Designing a nanobody against a GntR family regulator

The target is a GntR family transcriptional regulator from Traorella, or possibly one domain of it. The site combines its N-terminal segment, a nearby helix and adjoining loop, and its C-terminal tail.

Target sequence: MFVIQTKDDTPVYIQLQHQVLDYIALGILRKDDQLPSVRTLSKELGINPNTVAKAYSNLEMQGYVYTVPAKGVFVKSENVTDLVYEHKLEELKTKMADCKNVGIKKEKILEVVNKVYKEDDGYAKG

Starting nanobody: QVQLQESGGGLVQAGSSLRLACAATGSDFKFYRMGWYRQAPGKQRGMVAIIRPNDITNYADSVKGRFTISRDNAKNTVYLQMNSLKPEDTATYYCHAKLVARSGPDGDNYRYWGQGTQVTVSS

Predicted starting complex, target first:
Amino acid sequence: MFVIQTKDDTPVYIQLQHQVLDYIALGILRKDDQLPSVRTLSKELGINPNTVAKAYSNLEMQGYVYTVPAKGVFVKSENVTDLVYEHKLEELKTKMADCKNVGIKKEKILEVVNKVYKEDDGYAKG
Amino acid sequence: QVQLQESGGGLVQAGSSLRLACAATGSDFKFYRMGWYRQAPGKQRGMVAIIRPNDITNYADSVKGRFTISRDNAKNTVYLQMNSLKPEDTATYYCHAKLVARSGPDGDNYRYWGQGTQVTVSS
């Protein structure tokens, strides 16, 4: 199940790519599983087919999926889950380096890490 | 739009075991991170256990080694096996579901709660 947030600044094709990678990492999409067709997904989400095609093309270029002509787009190798995990950590490293380059202190970064991991610990709403 | 229904709560003596169940309807729960939270009177609702679609779990320190979360995808049901119960475990236990998605504000719109089931542990 794919969800698009129109009020999010993240481009729609990037939102789709991130959700495919999350589903791979979580075992929802596994080796040789077929992704929804470009037509089907664009119709279900009410978005331009070119946007879905761009997301799938980028995922293929990055080695996560493969295309079988006339059949569709499929999840690639059995090690794709580990590749997604490594990809997410590399994105984090890049973002942290960006923060460091503008002078954000290490202690401030650690505060953000702690906040992120505490978000699941408790809820005030009933 | 997931609906969650808890069951299995009750009154038990310290040292006893209980098994809670949470049935999910309205969506395929394989797309959800499932969890159990509990709330005692006057306290905030706190995490007890979480299980992801890839079966990676997290537990509160206070329940590690005593409680086990598990799931049955065929029945759209998540369980909490509670062993060696203590009076401190007395609370209303809530089933929680969150659609698996990237972190950030969008994720908060896809959280669902059950009505809760009472667990009371007498000394």
């Amino acid at each position: 199940m794919f969800v698009i947030q129109t009020k999010d600044d993240t481009p729609v094709y990037i939102q789709l790519q991130h959700q495919v990678l999350d589903y791979i990492a979580l075992g929802i999409l596994r080796k040789d599983d077929q992704l929804p067709s470009v037509r089907t997904l664009s119709k279900e989400l009410g978005i331009n087919p070119n946007t879905v095609a761009k997301a799938y093309s980028n995922l293929e270029m990055q080695g996560y999926v493969y295309t079988v002509p006339a059949k569709g787009v499929f999840v690639k190798s059995e090690n794709v889950t580990d590749l997604v995990y490594e990809h997410k950590l590399e994105e984090l490293k890049t973002k942290m380096a960006d923060c460091k380059n503008v002078g954000i202190k290490k202690e401030k970064i650690l505060e953000v890490v702690n906040k992120v991991y505490k978000e699941d610990d408790g809820y005030a709403k009933g | 739009q997931v609906q969650l229904q808890e069951s299995g709560g009750g009154l038990v003596q310290a040292g006893s075991s209980l098994r809670l169940a949470c049935a999910a309807t309205g969506s395929d729960f394989k797309f959800y991170r499932m969890g159990w939270y509990r709330q005692a009177p006057g306290k905030q609702r706190g995490m007890v256990a979480i299980i992801r679609p890839n079966d990676i779990t997290n537990y509160a320190d206070s329940v590690k080694g005593r409680f086990t979360i598990s799931r049955d995808n065929a029945k759209n049901t998540v369980y909490l096996q509670m062993n060696s119960l203590k009076p401190e475990d007395t609370a209303t236990y809530y089933c929680h579901a969150k659609l698996v998605a990237r972190s950030g504000p969008d994720g908060d719109n896809y959280r669902y709660w059950g009505q809760g089931t009472q667990v009371t542990v007498s000394s």

All structures and binding effects here, however plausible, are predicted rather than measured. Numbering is sequential along each chain, with no antibody scheme.

Initially, the nanobody's three binding loops, CDR1 to CDR3, cover the target's N-terminal region, while framework and loop residues meet Asp120, Asp121 and Tyr123 in the target's tail. Each round mutates the best nanobody so far, called the reference.

1. What happens when CDR3 takes two mutations, arginine 102 to glutamate and arginine 111 to histidine? The arginines pack against and hydrogen-bond to the target's His18 and Tyr123, respectively. Predicted binding is essentially unchanged, and the reference stays. Glu102 only grazes target Gln5, His111 still rests on Tyr123, and binder Lys30 gains contact with target Ile28. Neither arginine seems essential in this setting.

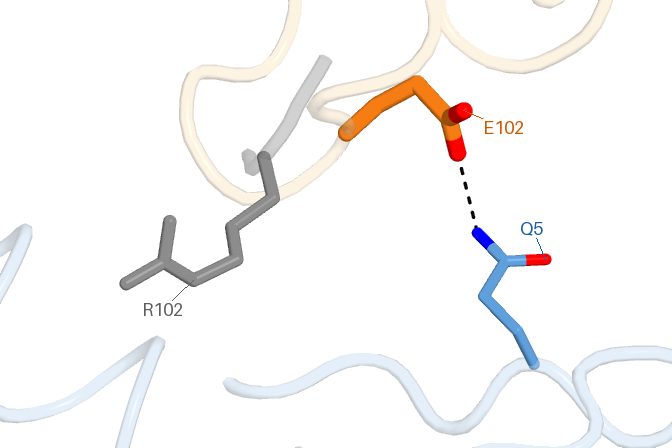
Arginine 102 to glutamate near target Gln5, with the old binder laid onto the new pose (old side chain gray, new orange, target blue). The close-ups each come from a single predicted structure, whose polar contacts are dashed; the text goes by what most predictions agree on, which may be fewer bonds.

2. How about tyrosine 110 to aspartate? This CDR3 tyrosine lies against target Val3 and hydrogen-bonds to Gln5. The mutation is predicted to weaken binding. No reliable pose emerges, so we can only suspect the lost ring or the added charge.

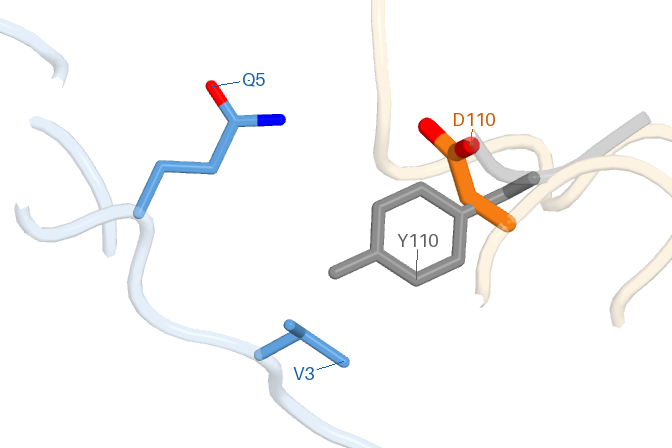
Tyrosine 110 to aspartate, with target Val3 and Gln5.

3. What should we expect from glycine 104 to proline with arginine 111 to methionine? In CDR3, Gly104 has no steady partner, while Arg111 packs and hydrogen-bonds with target Tyr123. The pair comes out ahead in the prediction and becomes the reference. Pro104's backbone hydrogen-bonds to target Gln5, and Met111 keeps the Tyr123 packing. Binder Lys30 and His96 now touch target Ile28 and Tyr123, respectively, and binder Lys98 forms a salt bridge with target Asp120, although Tyr110 leaves target Val3. Proline may steady the loop while methionine suits the aromatic ring, but their contributions cannot be separated.

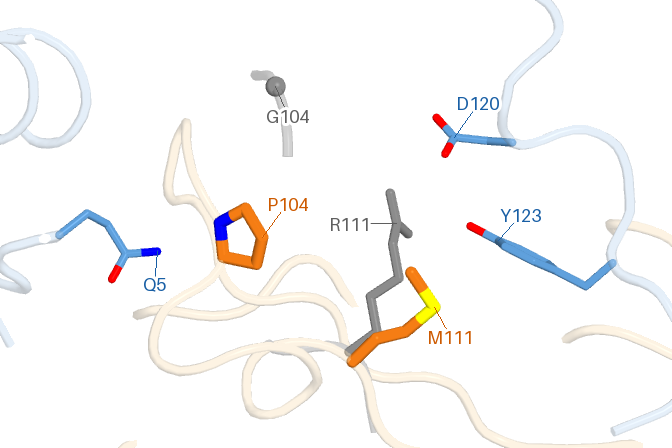
Glycine 104 to proline and arginine 111 to methionine, with target Gln5, Asp120 and Tyr123.

4. In CDR1, what does phenylalanine 31 to glutamine do? The ring sits among the target's Met1, Tyr23 and Ile28. This mutation is expected to reduce affinity. Gln31 keeps only Met1, adding a hydrogen bond to its backbone, and binder Lys30 loses target Ile28. One polar bond apparently cannot replace a ring spanning a hydrophobic patch.

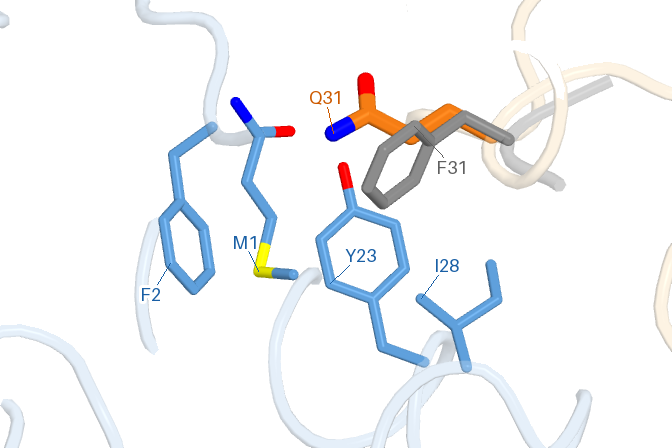
Phenylalanine 31 to glutamine, with target Met1, Phe2, Tyr23 and Ile28.

5. And phenylalanine 31 to lysine, together with proline 105 to phenylalanine? Phe31 covers that same patch, while Pro105 in CDR3 just brushes target Val3 and Gln5. The predicted loss is large, and the variant cannot be placed with confidence. A charge on the hydrophobic patch is a plausible cause, though the new ring at 105 may contribute.

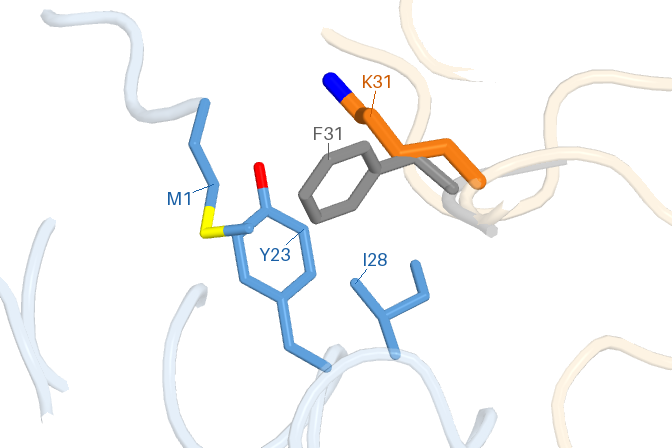
Phenylalanine 31 to lysine, with target Met1, Tyr23 and Ile28.

6. Where do serine 103 to proline and aspartate 106 to glutamate take us? In CDR3, Ser103 hydrogen-bonds to target Asp8, and Asp106 scarcely reaches target Gln5. Together they are predicted to strengthen binding, and both are carried forward. Pro103 nestles against target Val3 and Gln5, while Glu106 has no lasting contact. Binder Arg102 gives up target His18 and a salt bridge with Asp22, instead touching Val3 and hydrogen-bonding to Met1's backbone. The pair seems to reshape the loop to fit the target's N-terminus.

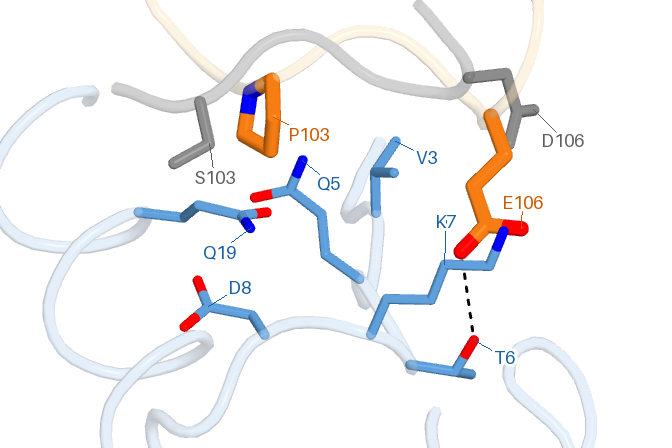
Serine 103 to proline and aspartate 106 to glutamate, with target Val3, Gln5, Thr6, Lys7, Asp8 and Gln19.

7. What follows from arginine 33 to methionine? This CDR1 arginine packs against target Asp120 and forms a salt bridge with it. The variant comes out far behind in the prediction. Met33 still touches Asp120 but cannot pair with its charge. Since the mutation stands alone and packing survives, the salt bridge is probably what matters.

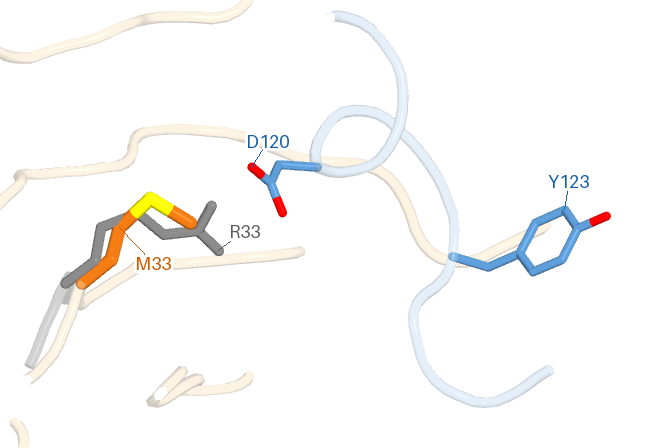
Arginine 33 to methionine, with target Asp120 and Tyr123.

8. How do phenylalanine 31 to tyrosine and alanine 101 to tryptophan fare? Phe31 contacts target Met1, Tyr23 and Ile28, and Ala101 in CDR3 also touches Tyr23. The result is a predicted loss. Tyr31 retains all three partners, while Trp101 lies against target Asp22 and Leu26 instead. Tryptophan may be too bulky for alanine's place, or the tyrosine hydroxyl may suit the patch poorly.

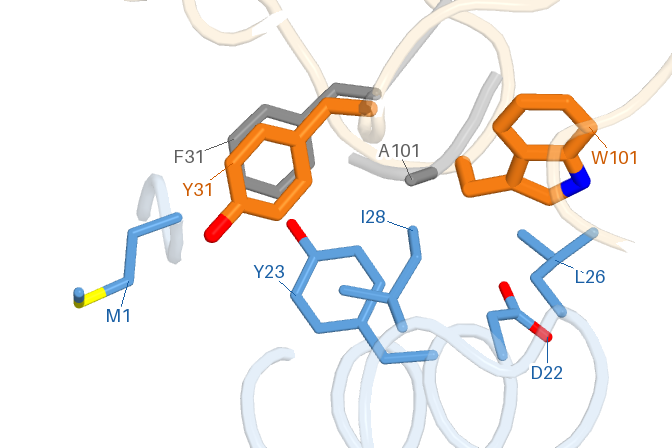
Phenylalanine 31 to tyrosine and alanine 101 to tryptophan, with target Met1, Asp22, Tyr23, Leu26 and Ile28.

9. What of lysine 98 to leucine with arginine 102 to lysine? Lys98 in CDR3 pairs with target Asp120. Arg102 hydrogen-bonds to the backbone of target Met1 and lies along Val3, Gln19 and Tyr23. These mutations are expected to reduce affinity sharply, and they yield no trustworthy pose. Removing a positive partner of Asp120 would echo round 7, but the change at 102 may share responsibility.

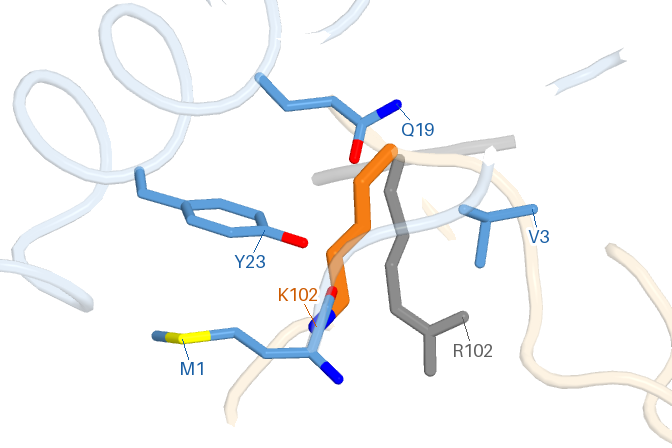
Arginine 102 to lysine, laid onto the earlier design's pose, with target Met1, Val3, Gln19 and Tyr23.

10. What does arginine 33 to histidine bring? Again the starting point is a salt bridge with target Asp120. The mutation is predicted to weaken binding. His33 meets target Leu26 and the pose shifts: CDR3 gains contacts with target Asp8, Gln19 and Tyr23, but binder Tyr37 and His96 both lose target Tyr123, and Tyr37 loses its hydrogen bond to Asp120's backbone. Shorter and mostly neutral, histidine seems unable to anchor the tail as arginine does.

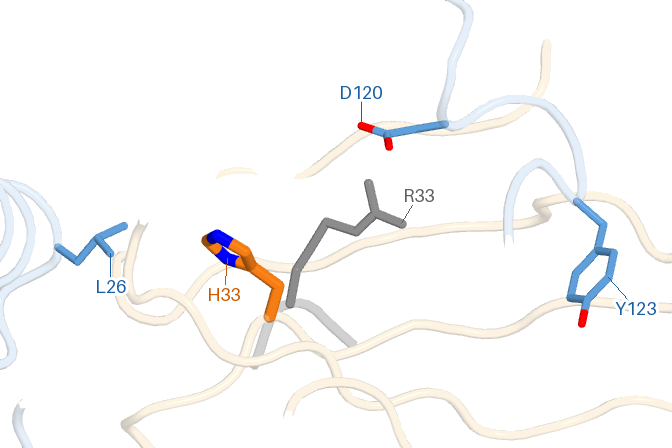
Arginine 33 to histidine, with target Leu26, Asp120 and Tyr123.

11. Which way do arginine 102 to leucine and proline 105 to tyrosine move things? Arg102 spans target Met1, Val3, Gln19 and Tyr23, and Pro105 now rests on Val3. The prediction puts this pair behind. Leu102 finds no steady partner, and Tyr105 touches target Asp8. Binder Leu99, Val100 and Ala101 pick up target Met1, Tyr23 and Gln19, respectively, which apparently does not repay the contacts surrendered.

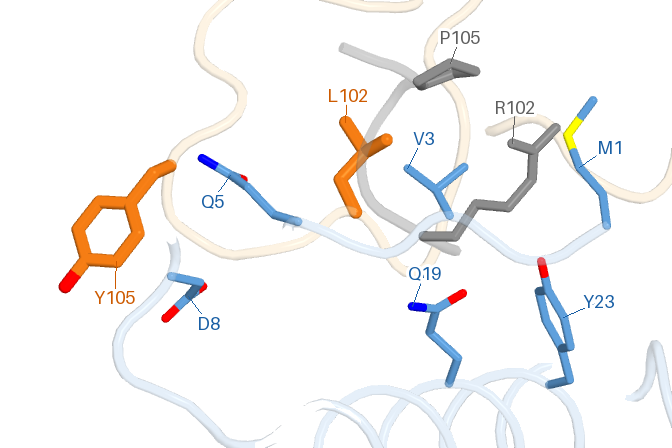
Arginine 102 to leucine and proline 105 to tyrosine, with target Met1, Val3, Gln5, Asp8, Gln19 and Tyr23.

12. What if arginine 102 to valine accompanies proline 103 to serine? Arg102 has those same four partners, and Pro103 sits against target Val3 and Gln5. The combination is expected to reduce affinity. Val102 merely skims Gln5, while Ser103 hydrogen-bonds to it through the backbone. Binder Glu106 also reaches Gln5, and Ala101 meets target Gln19. The cost may lie in losing arginine's reach, proline's rigidity, or both.

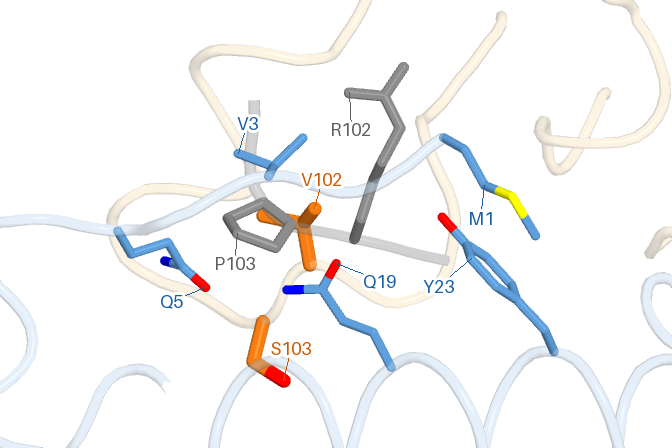
Arginine 102 to valine and proline 103 to serine, with target Met1, Val3, Gln5, Gln19 and Tyr23.

13. How does arginine 102 to lysine behave alongside proline 103 to histidine? Both original residues touch target Val3, with Arg102 also bonded to Met1's backbone. A loss is predicted. Lys102 packs against target Val3 and Gln5 without that bond, and His103 only brushes target His18 and Asp22, though binder Tyr37, Leu99 and Val100 gain contacts. Positive charge alone may be insufficient at 102, but the missing proline clouds that inference.

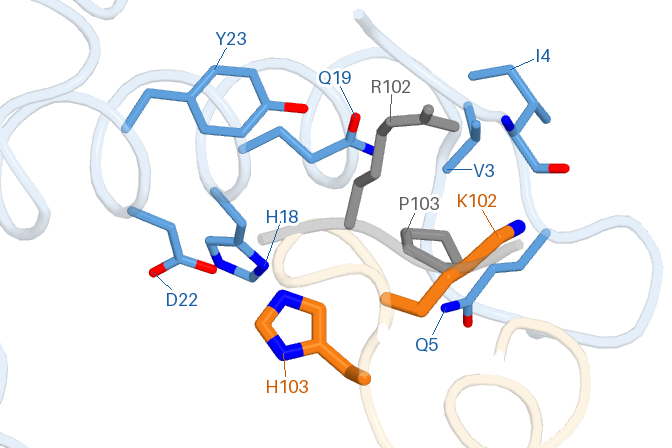
Arginine 102 to lysine and proline 103 to histidine, with target Val3, Ile4, Gln5, His18, Gln19, Asp22 and Tyr23.

14. What would you expect of proline 105 to arginine? The proline lies against target Val3. This mutation is expected to enhance affinity, and it joins the reference. Arg105 also lies against Val3, so the contacts do not explain the predicted gain.

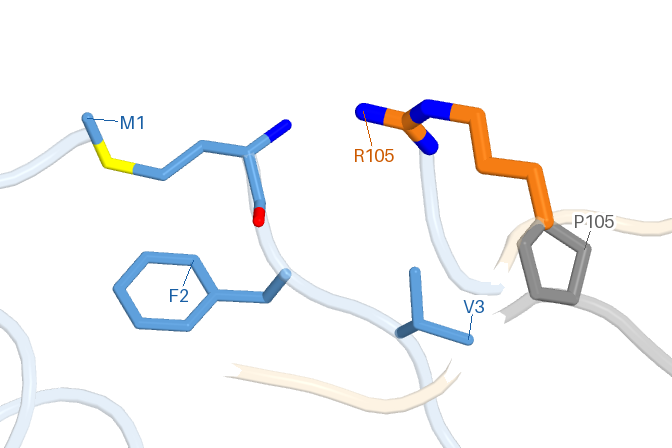
Proline 105 to arginine, with target Met1, Phe2 and Val3.

15. What comes of phenylalanine 31 to aspartate? The ring still contacts target Met1, Tyr23 and Ile28. The mutation is predicted to weaken binding greatly, and the pose is uncertain. A short, charged side chain probably suits this hydrophobic patch badly, consistent with the glutamine and lysine variants.

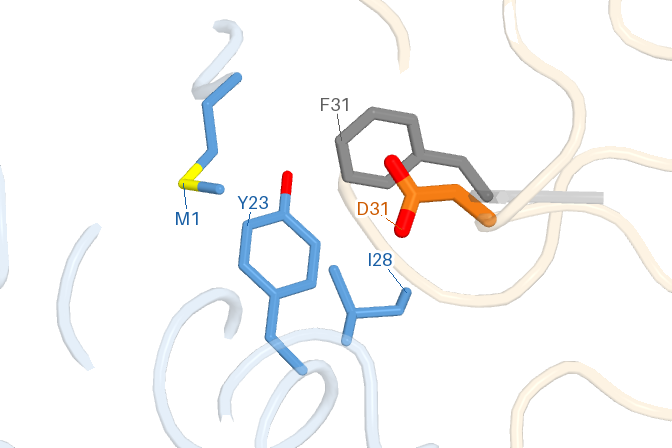
Phenylalanine 31 to aspartate, laid onto the earlier design's pose, with target Met1, Tyr23 and Ile28.

The best design is the reference from round 14, which comes out far ahead of the start in the prediction and has a confidently modelled interface. It carries serine 103 to proline, glycine 104 to proline, proline 105 to arginine, aspartate 106 to glutamate and arginine 111 to methionine.

Final nanobody: QVQLQESGGGLVQAGSSLRLACAATGSDFKFYRMGWYRQAPGKQRGMVAIIRPNDITNYADSVKGRFTISRDNAKNTVYLQMNSLKPEDTATYYCHAKLVARPPREGDNYMYWGQGTQVTVSS

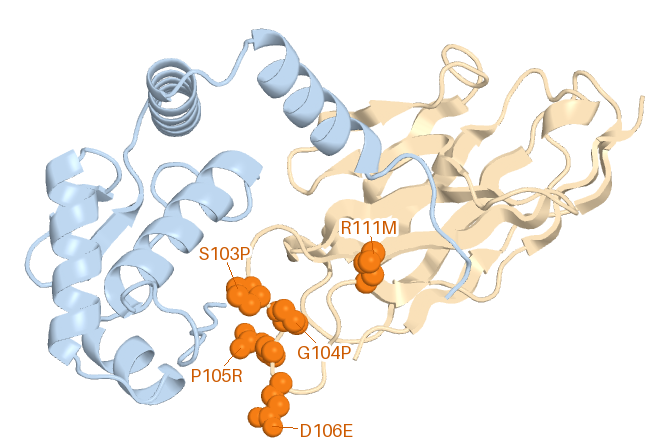
The final complex, with the target pale blue, the binder pale orange and side chains that differ from the start as orange spheres.

So what does this target want? At its tail, the predictions favor positive partners for Asp120, namely binder Arg33 and probably Lys98. Binder Tyr37, His96, Met111 and Trp113 surround target Tyr123, while framework Arg45 and Met47 bond to the tail's backbone. For the target's Met1, Tyr23 and Ile28 patch, they favor a hydrophobic ring, binder Phe31. Nearby, binder Pro53 and Asn54 hold target Leu26, though neither is tested.

Along the target's N-terminus, the predictions favor a CDR3 with prolines at 103 and 104, arginines at 102 and 105, and perhaps a small residue at 101. Of these, only Arg105 is supported by a single mutation. They argue against polar or charged replacements at binder position 31, removing the charge at 33, aspartate at 110, and replacing Arg102 once it reaches the target's Met1.